# Mutating a helical minibinder against a bacterial acetyltransferase

The binding site on [ribosomal protein bS18]-alanine N-acetyltransferase from Micrococcaceae poses a problem of mixed chemistry. Its strands and loops display hydrophobic side chains among acidic and basic ones, so a partner has to cover greasy surface without stranding the charges beside it. None of these binders was made or assayed, and all structures and outcomes are computed.

Target sequence: MSVELRAMTAGDIPAVHQLETELFPEDAWPLAGFESELAQADTRKYWVYEDEGRVIGYAGLCTVLPISDVQTIAISPEYQGQGLGRKMMNLLIDTARELKALDVMLEVRFDNPTAINLYESLGFTTIHRRPRYYKGGIDALIMRLQLEKETNA

Starting binder, 74 residues: MTRKEAREEAKRELKRFIRAEGLIESTALEAYDAFVEAKDESGSIPAERVYLFLKGYGPEEFLEEVLRELRAAQ

In silico complex, binder last:
Amino acid sequence: MSVELRAMTAGDIPAVHQLETELFPEDAWPLAGFESELAQADTRKYWVYEDEGRVIGYAGLCTVLPISDVQTIAISPEYQGQGLGRKMMNLLIDTARELKALDVMLEVRFDNPTAINLYESLGFTTIHRRPRYYKGGIDALIMRLQLEKETNA
Amino acid sequence: MTRKEAREEAKRELKRFIRAEGLIESTALEAYDAFVEAKDESGSIPAERVYLFLKGYGPEEFLEEVLRELRAAQ
Repeated sequence: MSVELRAMTAGDIPAVHQLETELFPEDAWPLAGFESELAQADTRKYWVYEDEGRVIGYAGLCTVLPISDVQTIAISPEYQGQGLGRKMMNLLIDTARELKALDVMLEVRFDNPTAINLYESLGFTTIHRRPRYYKGGIDALIMRLQLEKETNA
Repeated sequence: MTRKEAREEAKRELKRFIRAEGLIESTALEAYDAFVEAKDESGSIPAERVYLFLKGYGPEEFLEEVLRELRAAQ
């Protein structure tokens, strides 16, 4: 497989944004949102998947201890079903662990069972449901993966 | 830092904000909106930590707890 995973740079943002608008037509971040995220390097880390110079996936993580939060994760439809989402999630989780976070959190549409099943298979559980979080009145599930066992919290 | 300690720190930071802005009698939604606006202007690490707790555990639930504690202390 020629797909390579590397750090996102500012030069990637136009391609990332184009893919974002294709994948999330109702909830796409503006281009300035990605610029803002990369400018906050103290707390944000972003990656892209690249296939022969073409961006085909991306993800980002925000860490403010004790929490790491998945800001976004996306794989081009042409490349879905090949384990790339799981590989990216493992990278985010490993990064959170190395940064000494205690929890990884994310938000997901309640009507996205494919993503929910992936996250559950990685050990995430739903801790909260936020009504009407996405456009169109779609609820979000808030999911958490605990990186360290609760001892006497 | 334990989860409990971090949560209590975030709660203390949020209480300070609510007092400073005169929001003890606000609704949870009003306090949330004010906090998000101030966080966007500040960018500080304590403000970001509070925001992640609000985002993760539900802003209404966490803020109602905070407001209840502030009102009980008056």

In the starting model, the binder's third helix lay across the target's strands, while its first helix reached the loops at target Pro66 and Leu102. Each mutant was compared with its parent, the best design up to that point.

1. R3H was predicted to weaken binding. In the binder's first helix, Arg3 had formed a salt bridge with target Asp103 and hydrogen bonds to the backbone of Leu102 and Glu148. Histidine still rested against Leu102 and hydrogen-bonded to Asp103, but the ion pair and backbone bonds were gone, probably because it is shorter and mostly neutral.

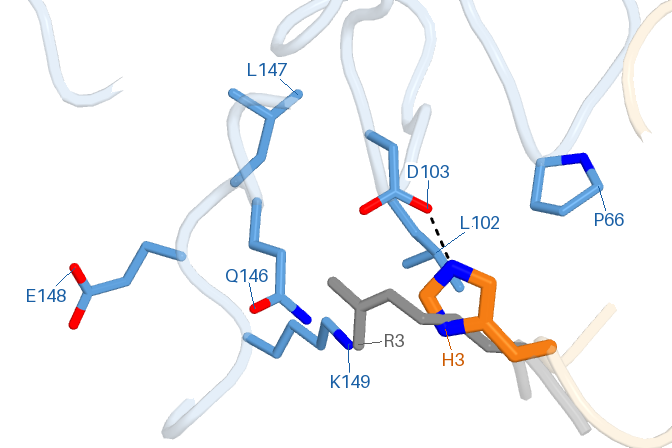
R3H near target Leu102, Asp103 and Glu148, with the old side chain in gray, the new one in orange and target residues in blue. Dashes in these pictures mark polar contacts in a single prediction; the text follows the consensus of the predictions, so the two can differ.

2. R3F, E48Y, K55M and E61K together were predicted to be severely damaging. The mutant could not be placed reliably on the target. It gave up the side chains that had paired with target Asp103, Arg44 and Asp69, while the binder's Glu61 had only grazed target His128. Lost charge pairing is a plausible cause, but no single mutation can be blamed.

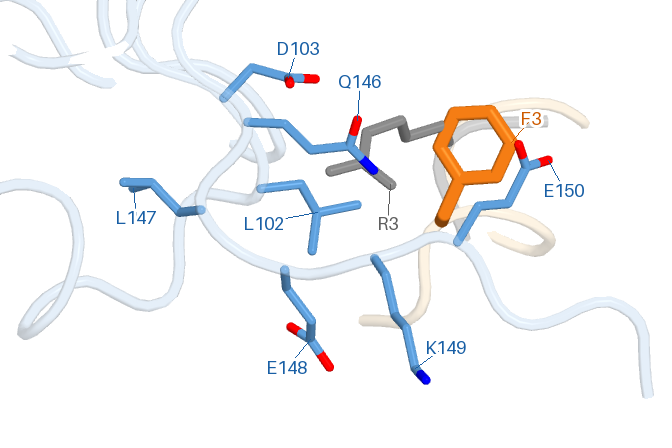
R3F beside target Leu102, Asp103 and Glu148.

3. With K55Y, computed binding went down sharply. Lys55, in the binder's third helix, had made a salt bridge with target Asp69 and lain against Glu107. Tyrosine hydrogen-bonded to Glu107 and touched Ile142, but the salt bridge disappeared, as did the contacts of binder Tyr57 with target Met105 and Arg144. A neutral ring seems a poor substitute for a cation beside these carboxylates.

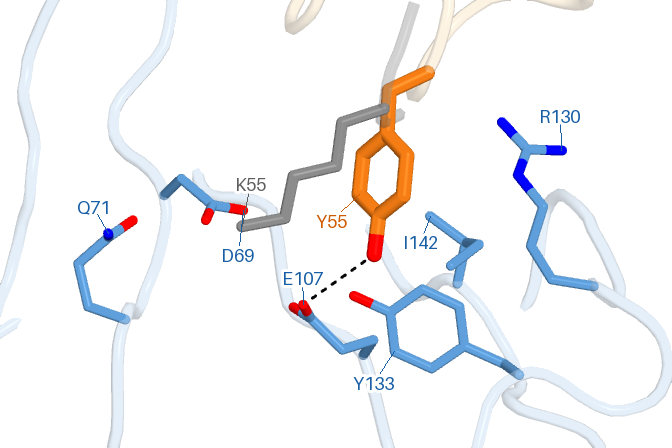
K55Y among target Asp69, Glu107 and Ile142.

4. The combination of A6T, E48K, R49M and F53M was predicted to destabilize the complex greatly, and no dependable binding mode emerged. E48K put a positive charge where the binder had paired with target Arg44, and R49M removed the group that bonded to the backbone of target Leu65. Either could have hurt, as could the changes near target Pro66 and Ile67.

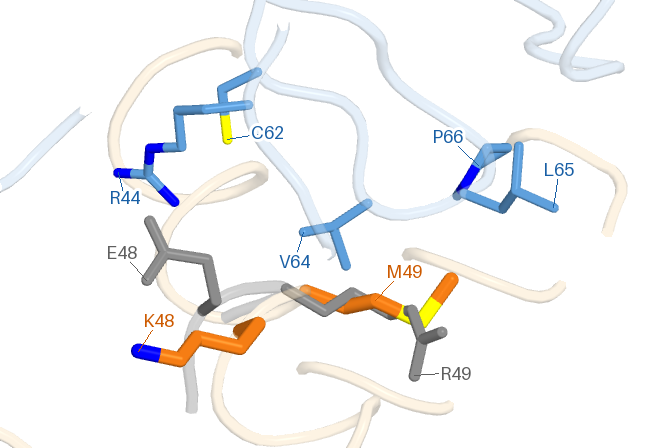
E48K and R49M laid onto the parent's pose, near target Arg44, Val64 and Leu65.

5. Predicted affinity was much lower for K4R, I45N, F53M and K55L together. Binder position 4 stayed off the target, Asn45 remained marginal, and Met53 settled against target Ile67. Leu55 only skimmed its surroundings and could not pair with target Asp69. Binder Tyr32 gained a hydrogen bond to target Arg130, while Tyr57 again lost Met105 and Arg144. The result fits a need for charge at position 55, without isolating it.

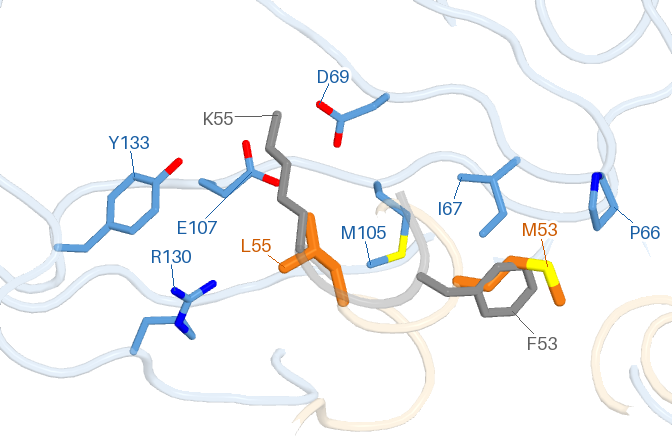
K55L and F53M with target Ile67, Asp69, Met105 and Glu107.

6. R49I lowered predicted affinity. Arg49, in the binder's third helix, had both covered target Val64 and hydrogen-bonded to the Leu65 backbone. Isoleucine kept only the nonpolar contact. The missing bond probably mattered, and a new one between binder Tyr32 and target Arg130 did not compensate.

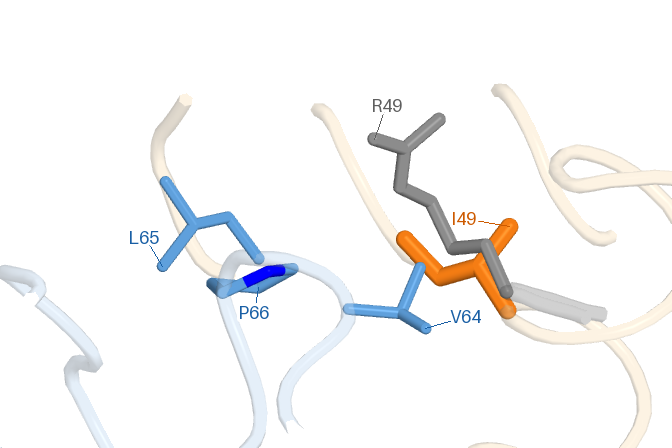
R49I next to target Val64, Leu65 and Pro66.

7. G56L was predicted to strengthen binding. Glycine, late in the binder's third helix, had hardly engaged the target. Leucine reached target Ile67, Met105 and Arg144, and its backbone hydrogen-bonded to His128. Binder Lys55 also gained contact with Met105, while Tyr57 let go of Met105 and Arg144. Filling an underused, largely hydrophobic space apparently outweighed that loss, and this mutant became the parent.

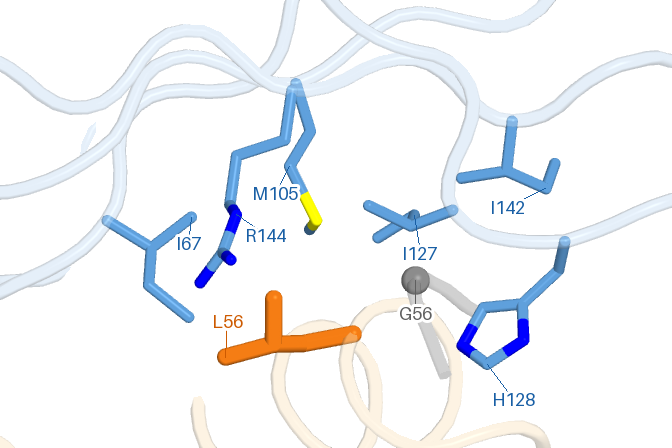
G56L amid target Ile67, Met105, His128 and Arg144.

8. L52Y was predicted to be highly damaging, leaving no trustworthy model of the complex. The binder's Leu52 had sat in the middle of the interface against target Val64, Ile67, Asp69 and Met105. A longer, rigid ring with a hydroxyl probably could not fit there.

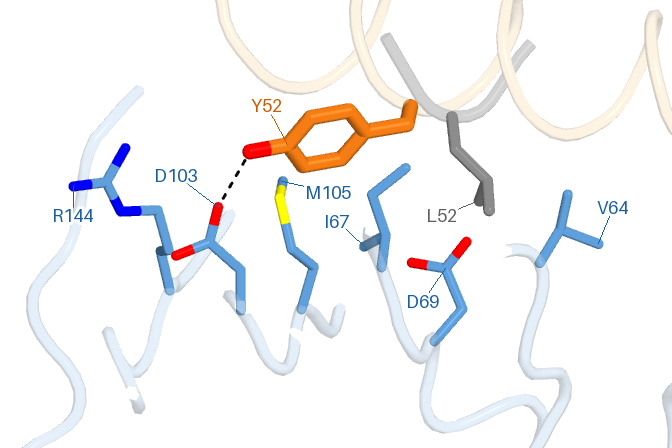
L52Y with target Val64, Ile67, Asp69 and Met105.

9. Computed binding fell with L56V. Valine retained target Met105 but lost Ile67, Arg144 and the backbone bond to His128, and binder Lys55 also slipped off Met105. Binder Arg3 no longer sat close to the like charge of target Arg144, yet any relief was insufficient. Like glycine, valine seems too short for this space.

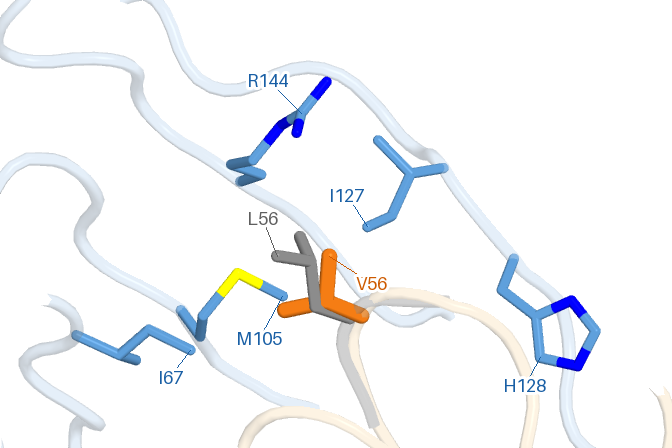
L56V near target Ile67, Met105, His128 and Arg144.

10. Y32F was predicted to weaken binding drastically, and the binder's position became uncertain. Tyr32, in the binder's second helix, had only brushed target Arg130 in the parent. Its hydroxyl had bonded to that arginine in some other mutants, but the parent's contacts do not explain so large an effect.

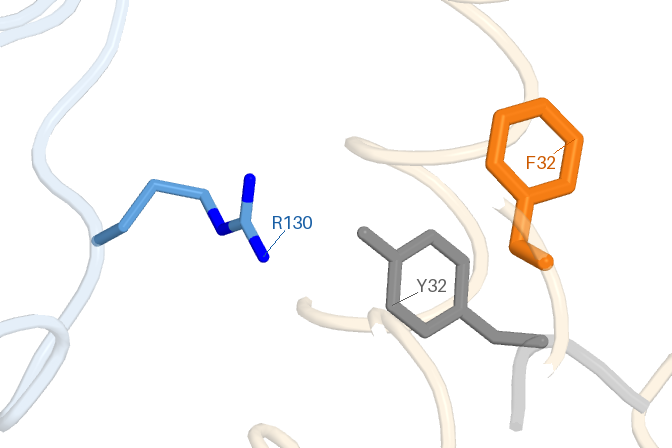
Y32F laid onto the parent's pose, beside target Arg130.

11. A6M, Y32L, E48K and L56Q, made together, sent computed binding far down, with no reliable placement. The binder lost Tyr32 again, presented lysine to target Arg44, and put a polar amide where leucine had met target Ile67 and Met105. These possible costs could not be separated from each other or from the larger side chain facing target Pro66.

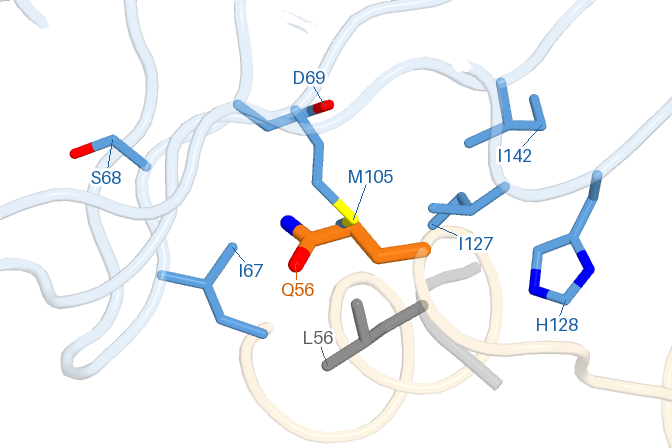
L56Q laid onto the parent's pose, near target Ile67, Met105 and His128.

12. A6L was predicted to be advantageous. Ala6, in the binder's first helix, had touched only target Pro66. Leucine kept that contact and extended to Ile67, probably burying more of this nonpolar loop and strand edge. The mutation was carried forward alongside G56L.

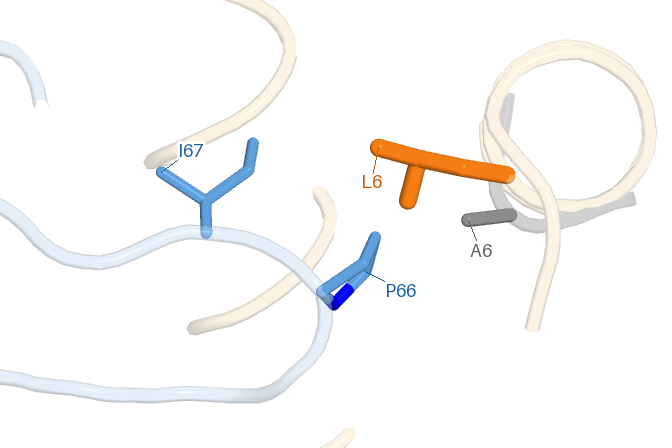
A6L against target Pro66 and Ile67.

13. Predicted affinity was lower with A47S. Neither alanine nor serine at this position in the binder's third helix made a lasting target contact, though binder Lys55 stopped lying against target Glu107. Serine favors helices less than alanine does, so the effect may have been indirect.

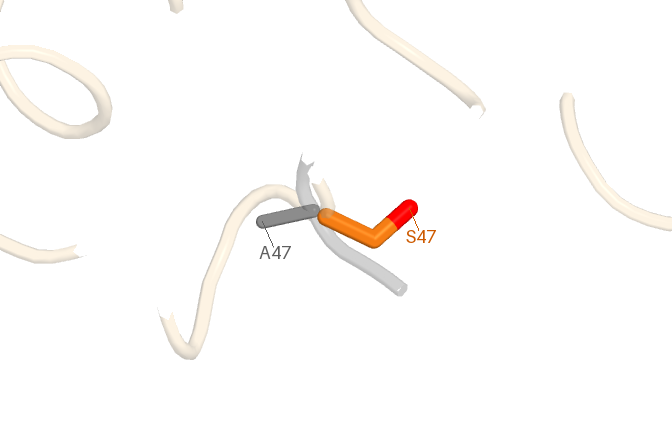
A47S, with no target residue close enough to be drawn.

14. F53H was predicted to destabilize the complex. Both rings made only glancing contact with target Ile67, but binder Leu56 lost a contact it had with target Ile127 in this parent. The smaller, more polar histidine may have supported the third helix less well, although the contacts do not settle this.

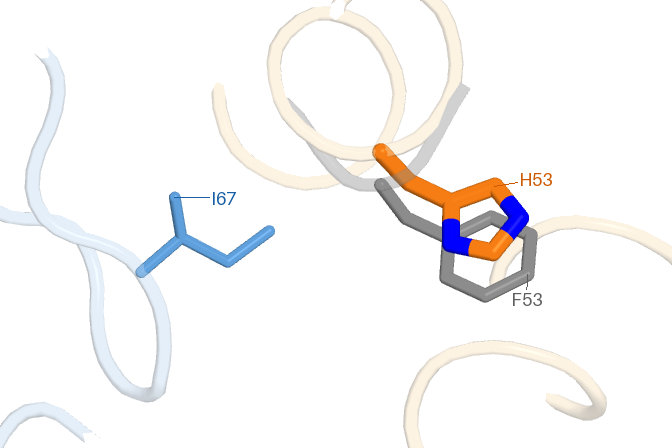
F53H beside target Ile67.

15. E9F, I45L, A47S and E48W together were predicted to stabilize the complex. In the binder's third helix, Leu45 pressed against target Val64, which isoleucine had merely grazed. Trp48 gave up glutamate's salt bridge and Val64 contact to lie against target Arg44 and Cys62; an indole can cover nonpolar surface and also interact favorably with arginine. Binder Phe9 and Ser47 had no persistent target contacts. Binder Lys55 gained target Ile142, while Leu56 lost Asp103 and Ile127. The credit belongs to the set, and all four mutations passed into the new parent, even though A47S alone had been unfavorable.

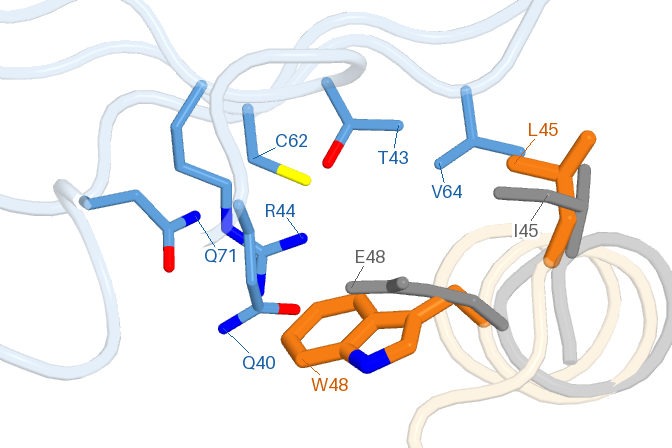
E48W and I45L near target Arg44, Cys62 and Val64.

16. Y32W, L45Y, R49K and Y57W were jointly predicted to weaken binding greatly. Binder Trp32 leaned on target Arg130, Trp57 remained peripheral at His128, and Arg3 gained a salt bridge with Glu150. However, Tyr45 left target Val64, and Lys49 touched Val64 without bonding to the Leu65 backbone. Those losses may have contributed, though none was isolated.

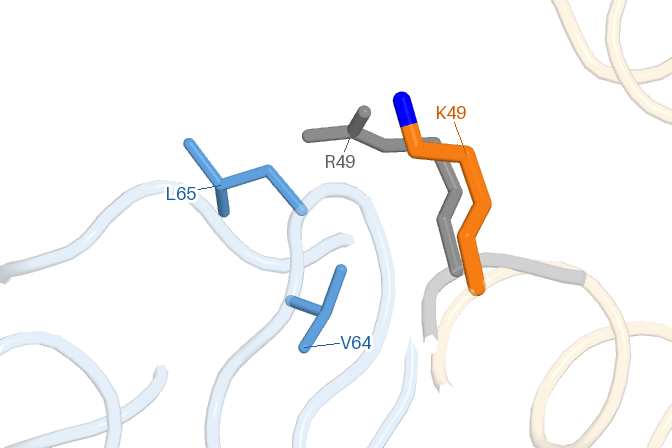
R49K beside target Val64 and Leu65.

17. R49F made predicted affinity much lower. Phenylalanine moved onto target Pro66, abandoning Val64 and the Leu65 backbone. Binder Arg3 also lost its hold on target Leu102 and Glu148, while gaining a salt bridge with Glu150. The ring may have displaced the binder, and, as with isoleucine and lysine here, arginine's backbone bond went unreplaced.

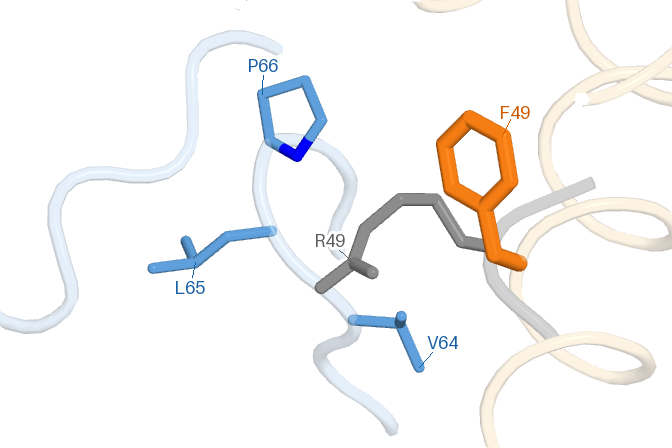
R49F with target Val64, Leu65 and Pro66.

The best design overall was mutant 15, which carried A6L, E9F, I45L, A47S, E48W and G56L. Its predicted binding was far stronger than that of the starting binder, and its interface was modelled with confidence.

Final binder: MTRKELREFAKRELKRFIRAEGLIESTALEAYDAFVEAKDESGSLPSWRVYLFLKLYGPEEFLEEVLRELRAAQ

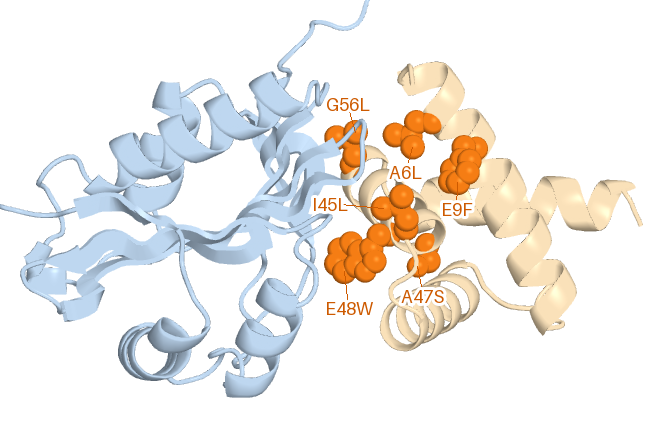
The final complex, with the target in pale blue, the binder in pale orange and side chains that differ from the start as orange spheres.

For this target, the predictions favor aliphatic coverage of the patch formed by its Val64, Pro66, Ile67 and Met105. Leucine suited binder positions 6, 52 and 56, outperforming smaller residues at 6 and 56 and tyrosine at 52. Binder Leu45 and Trp48 extended the coverage toward target Cys62 and Arg44, though they were supported only as part of a group.

Around that patch, the predictions favor long, basic binder side chains: Arg3 for target Asp103 and the Leu102 and Glu148 backbone, Arg49 for the Leu65 backbone, and Lys55 for Asp69 and Glu107. They argue against shortening or neutralizing these anchors and, less conclusively, against lysine opposite target Arg44. They also favor keeping binder Tyr32 and Phe53, where even modest substitutions lowered computed binding despite little direct contact with the target.